Side-chain swaps in an antibody Fv against WbbJ

The binder covers a patch of short strands and connecting loops on WbbJ, a putative bacterial O-acetyl transferase of lipopolysaccharide biosynthesis. This surface mixes charged side chains, exposed backbone and hydrophobic residues.

Target sequence: MILKLAKRYGLCGFIRLVRDVLLTRVFYRNCRIIRFPCYIRNDGSINFGENFTSGVGLRLDAFGRGVIFFSDNVQVNDYVHIASIESVTIGRDTLIASKVFITDHNHGSFKHSDPMSSPNIPPDMRTLESSAVVIGQRVWLGENVTVLPGTIIGNGVVVGANSVVRGSIPENTVIAGVPAKIIKKYNHETKLWEKA

Starting Fv: VH: QVQLVQSGAEVKKPGSSVKVSCKASGYTFTDYQIEWVRQAPGQGLEWMGIIDPDDGFTDYNQRFKGRVTITADESTSTAYMELSSLRSEDTAVYYCARTEEDSPFYLDLWGQGTLVTVSS VL: DIVMTQTPLSLSVTPGQPASISCRSSQSLLIGNLNGFLHWYLQKPGQSPQLLIYEASKRASGVPDRFSGSGSGTDFTLKISRVEAEDVGVYYCMQSLGRSATFGQGTKLEIK

Binder residues are marked HC (heavy chain) or LC (light chain), with sequential numbering along each chain. At the start, the HC faces the target loops bearing D43 and R65. The LC lies over target V67 and F69 and also reaches target R65, I85 and S130.

Every structure and outcome described here is computed rather than measured, with each effect judged at the predicted interface. Each mutant is built on the baseline, the best design so far, and compared with it.

1. HC Q33E + HC F105D + LC R99L is predicted to bind worse. In the baseline, HC Q33 hydrogen-bonds to the backbone of target D43, HC F105 rests on target G44, S45, R65 and V67, and LC R99 hydrogen-bonds to target R65, L128 and S130. The mutant cannot be placed reliably, so its contacts are unknown. Added negative charge near target D43 and loss of the arginine are both plausible causes, but the swaps cannot be judged separately.

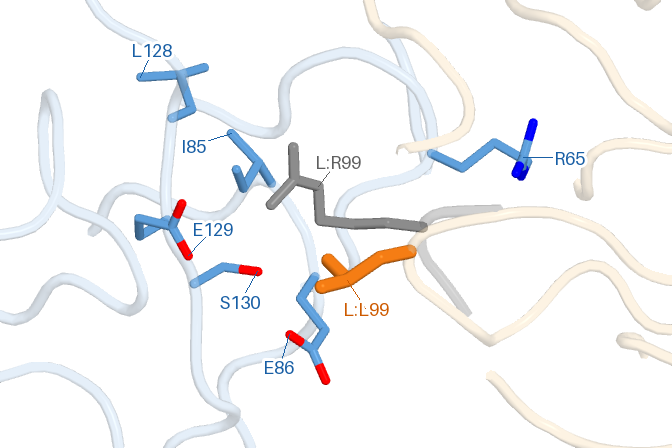
LC R99L overlaid on the baseline pose near target R65, I85, L128 and S130, with the old side chain gray, the new one orange and target residues blue. Each close-up shows one of several predicted models, with close polar atoms joined by dashes; only those that persist from model to model count as bonds in the text.

2. HC E101L is a far better predicted binder. The glutamate in CDR-H3 sits close to target D43, acid against acid, whereas leucine lies against that residue without a charge. Relief of repulsion probably explains the gain. Nearby, HC Q33 adds contacts with target D43 and G64, and HC D52 forms a salt bridge with target R41. This mutant becomes the baseline.

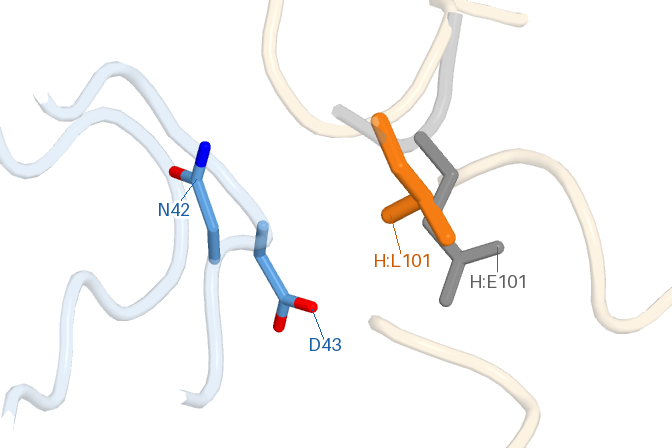
HC E101L beside target N42 and D43.

3. LC F37L is predicted to diminish binding sharply. The phenylalanine in CDR-L1 leans on target V67, while leucine finds no lasting contact. Other contacts go too, including LC L34 against target N47 and a backbone hydrogen bond between HC S103 and target G44. Leucine may be too short to reach this hydrophobic spot and steady the neighboring loops, and the baseline keeps phenylalanine.

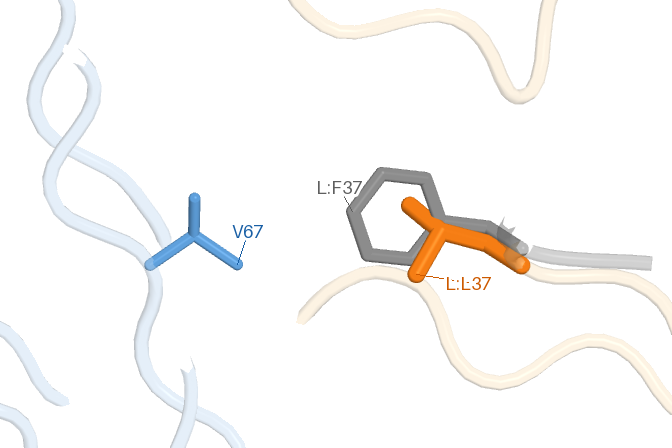
LC F37L with target V67.

4. LC R99I is much less likely to bind, by the model. The arginine in CDR-L3 stretches along target I85, L128 and S130, hydrogen-bonding to S130 and the backbone of L128. With isoleucine there is no dependable pose to inspect. A short, branched, nonpolar side chain presumably cannot replace arginine's reach and hydrogen-bond donors. The swap is dropped.

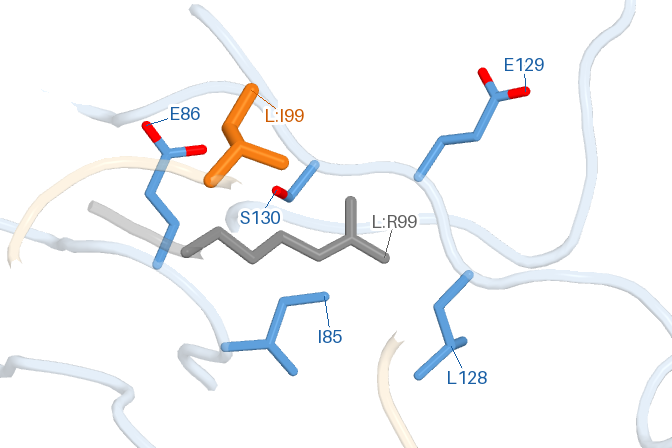
LC R99I among target I85, E86, L128, E129 and S130.

5. HC F105L leaves predicted binding about the same. At this CDR-H3 position, both phenylalanine and leucine touch target G44 and R65, suggesting that the aromatic ring offers nothing special. LC I31 loses contact with target V67, and framework HC K65 loses its salt bridge to target D114, at no evident net cost. The baseline is unchanged.

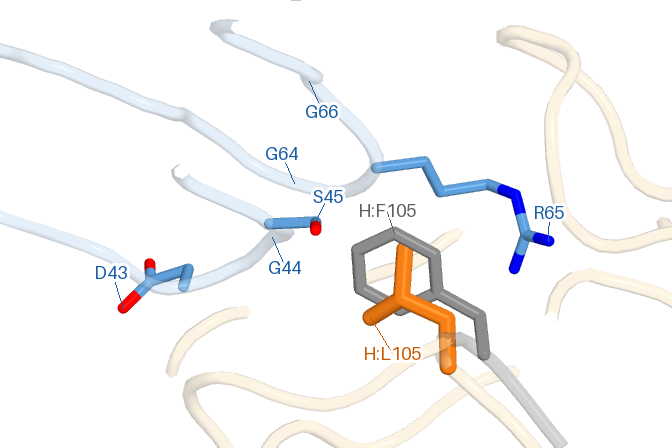
HC F105L near target G44, S45, G64 and R65.

6. For HC Q33K, the predicted effect is about neutral. Lysine keeps this CDR-H1 position's hydrogen bond to the backbone of target G64 but no longer rests on target D43. The backbone of LC S96 gains a hydrogen bond to target R65, while HC D52 loses both its salt bridge to target R41 and its unfavorable closeness to target D43. These changes may cancel out, and glutamine stays.

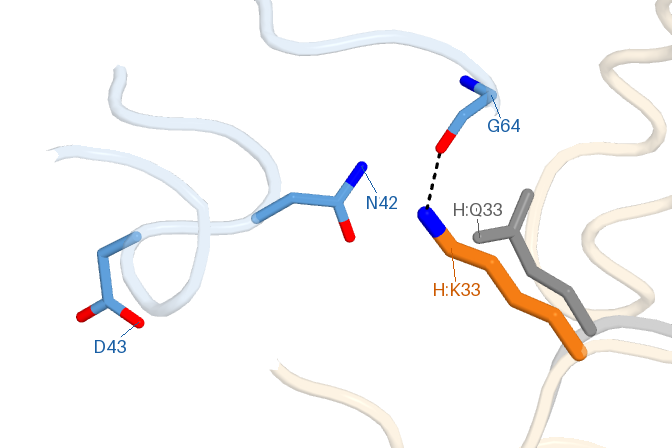
HC Q33K with target N42, D43 and G64.

7. HC F105G is predicted to boost binding. The ring's contacts with target G44 and R65 give way to a hydrogen bond from the glycine backbone to R65, and HC D102 gains one to target N42. Since leucine makes little difference here, the benefit may come from removing the side chain altogether, which could let the loop settle against the target. The swap is carried forward.

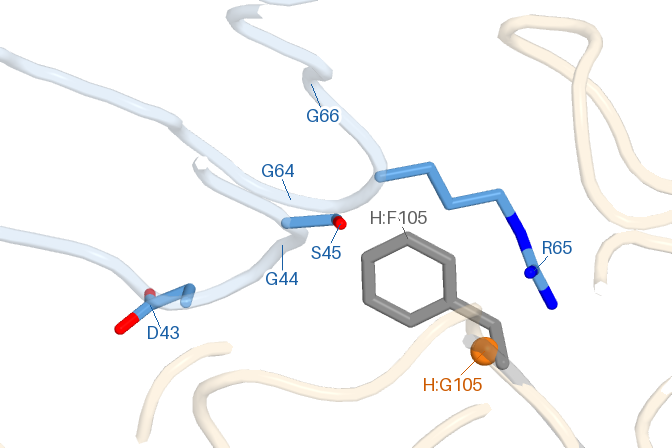
HC F105G near target D43, G44 and R65.

8. HC D52N + HC D102G + LC G98Q is a better predicted binder. In CDR-H2, HC N52 gives up the salt bridge to target R41 but replaces repulsion from target D43 with a hydrogen bond. HC G102 loses the aspartate's side-chain contacts with target N42 while keeping backbone-to-backbone hydrogen bonds with target N42 and D43. LC position 98 only grazes target R65, before and after. Elsewhere, HC Q33 gains a hydrogen bond to the backbone of target D43, although the acidic HC D55 now lies near that residue. This mutant alone cannot divide the credit, and all three swaps enter the baseline.

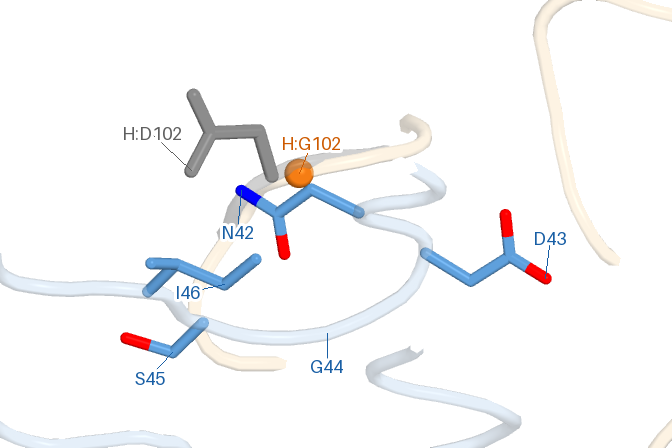
HC D102G alongside target N42, D43, G44 and S45.

9. HC N52D has a negative predicted effect. Restoring aspartate recovers the salt bridge to target R41, but trades the hydrogen bond to target D43 for a meeting of like charges. This reversal isolates one of the previous swaps and supports keeping asparagine. A salt bridge can apparently be worth less than a neutral hydrogen bond when it also brings two acids together.

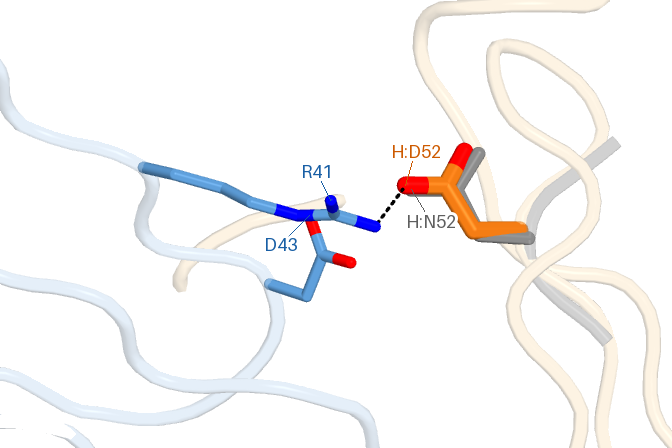
HC N52D with target R41 and D43.

10. HC F57Y is about as likely to bind as the baseline, by the model. Both rings at this CDR-H2 position cover target F63, G64, I85 and L128. The added hydroxyl picks up no hydrogen bond on this largely hydrophobic patch, which may be why it makes no difference. Phenylalanine is retained.

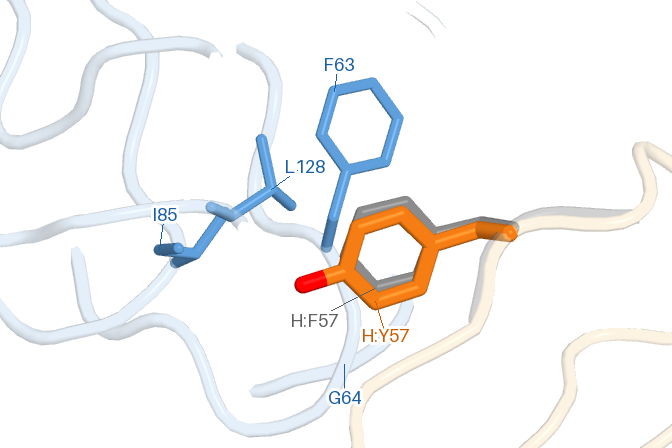
HC F57Y beside target F63, G64, I85 and L128.

11. HC F57W is predicted to bind about equally well. Tryptophan keeps the contacts with target F63, G64 and I85 but loses L128, and HC D55 is no longer close to target D43. The patch seems to accept a larger ring without rewarding it, so the baseline stands.

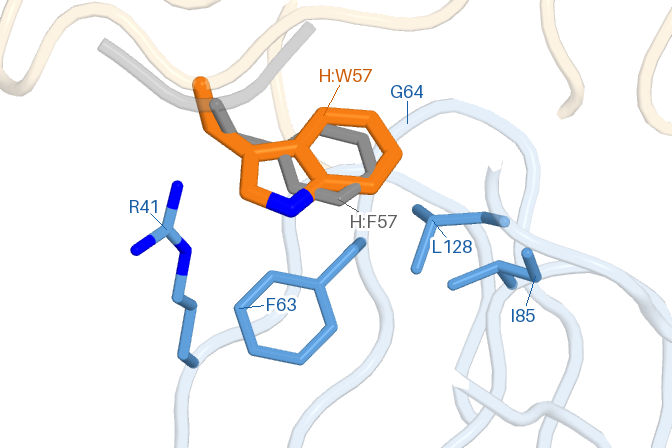
HC F57W with target R41, F63, G64, I85 and L128.

12. HC F57H + LC N33P + LC F37H is a poorer predicted binder. HC H57 touches only target F63, giving up G64, I85 and L128, and LC H37 loses the phenylalanine's hold on target S45 and V67. LC P33 does sit against target F69, which the asparagine only brushes. Smaller, more polar rings probably suit the two hydrophobic sites less well, though no swap is tested alone. None is kept.

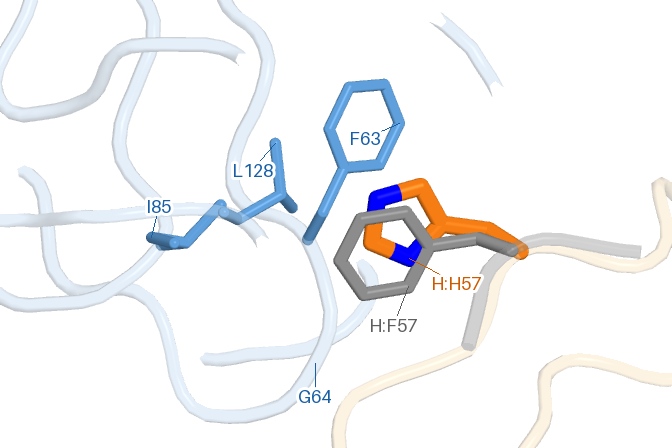
HC F57H near target F63, G64, I85 and L128.

13. HC E35W + HC F57V + HC G102N is predicted to bind far worse. In the baseline, HC E35 forms a salt bridge with target R65, HC F57 covers the patch around target F63, and HC G102 pairs with the backbone of target N42 and D43. The mutant's placement is too uncertain to show what replaces these contacts. A lost charge pair, reduced hydrophobic cover and crowding could each contribute, and all three swaps are discarded.

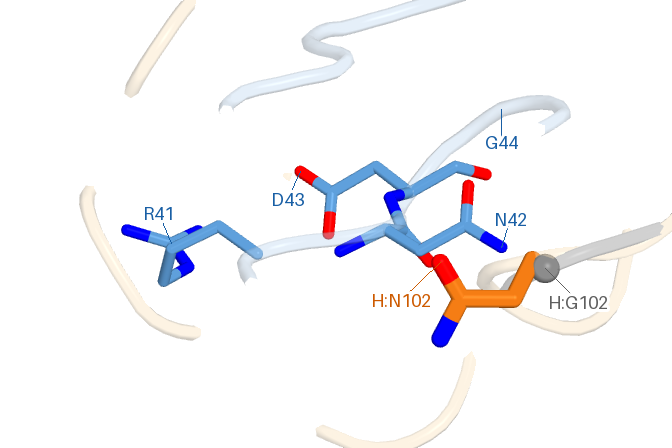
HC G102N overlaid on the baseline pose beside target R41, N42, D43 and G44.

14. For HC F57I + HC D59Y + HC G102R, the predicted effect is strongly negative. HC I57 makes no stable contact, but HC Y59, replacing an aspartate that only skims target I85, takes over the patch of target F63, G64, I85 and L128. HC R102 keeps the backbone pairing with target D43 and still hydrogen-bonds to target N42. HC Q33 loses its contacts with target D43, and LC F37 loses target S45. Those losses may matter, but the contacts do not fully explain so large a drop. The baseline holds.

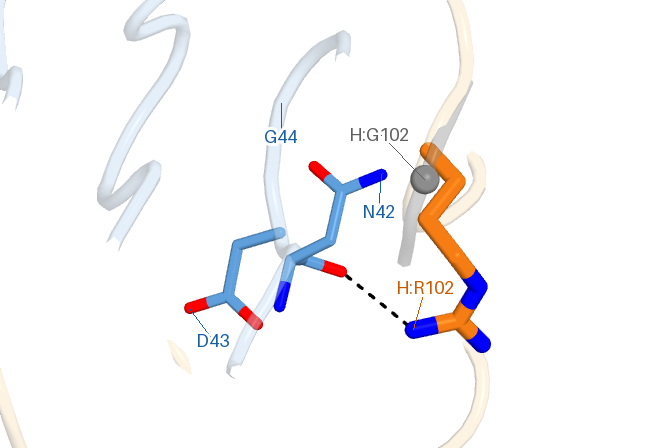
HC G102R with target N42, D43 and G44.

The best design is mutant 8, which carries HC D52N + HC E101L + HC D102G + HC F105G + LC G98Q and is predicted to bind far better than the starting Fv. Its interface is modelled with confidence.

Final Fv: VH: QVQLVQSGAEVKKPGSSVKVSCKASGYTFTDYQIEWVRQAPGQGLEWMGIINPDDGFTDYNQRFKGRVTITADESTSTAYMELSSLRSEDTAVYYCARTELGSPGYLDLWGQGTLVTVSS VL: DIVMTQTPLSLSVTPGQPASISCRSSQSLLIGNLNGFLHWYLQKPGQSPQLLIYEASKRASGVPDRFSGSGSGTDFTLKISRVEAEDVGVYYCMQSLQRSATFGQGTKLEIK

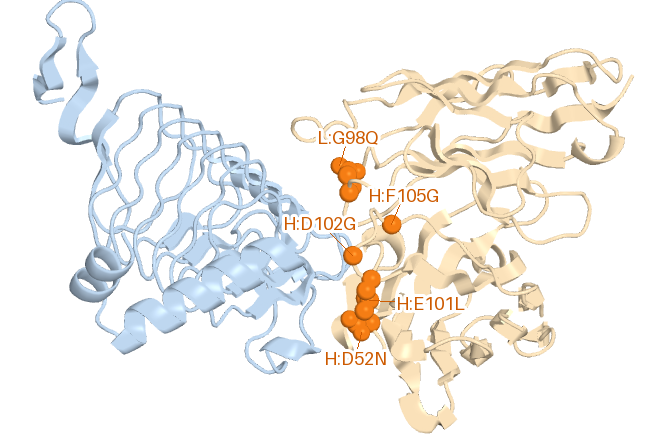
The whole final complex, with the target pale blue, the binder pale orange and side chains that differ from the start as orange spheres.

The predictions favor uncharged partners for target D43: leucine at HC 101 to lie against it, and asparagine at HC 52 to hydrogen-bond with it. HC Q33 binds nearby target backbone, though lysine does about as well. In CDR-H3, glycine at HC 105 is preferred to a bulky hydrophobic residue and meets target R65 through its backbone, while HC E35 supplies the opposite charge. HC G102 pairs with target backbone, but its own contribution, like those of HC E35 and LC Q98, is not isolated.

On the hydrophobic patches, the predictions favor phenylalanine at LC 37 against target V67, with LC I31 and LC L34 covering target F69, and a large aromatic at HC 57, where phenylalanine, tyrosine and tryptophan serve about equally. They also favor arginine at LC 99, which reaches target L128 and S130. They disfavor acids at HC 52 and HC 101, leucine at LC 37 and an aliphatic residue at LC 99. Smaller side chains at HC 57 also look best avoided, although that evidence comes only from combined swaps.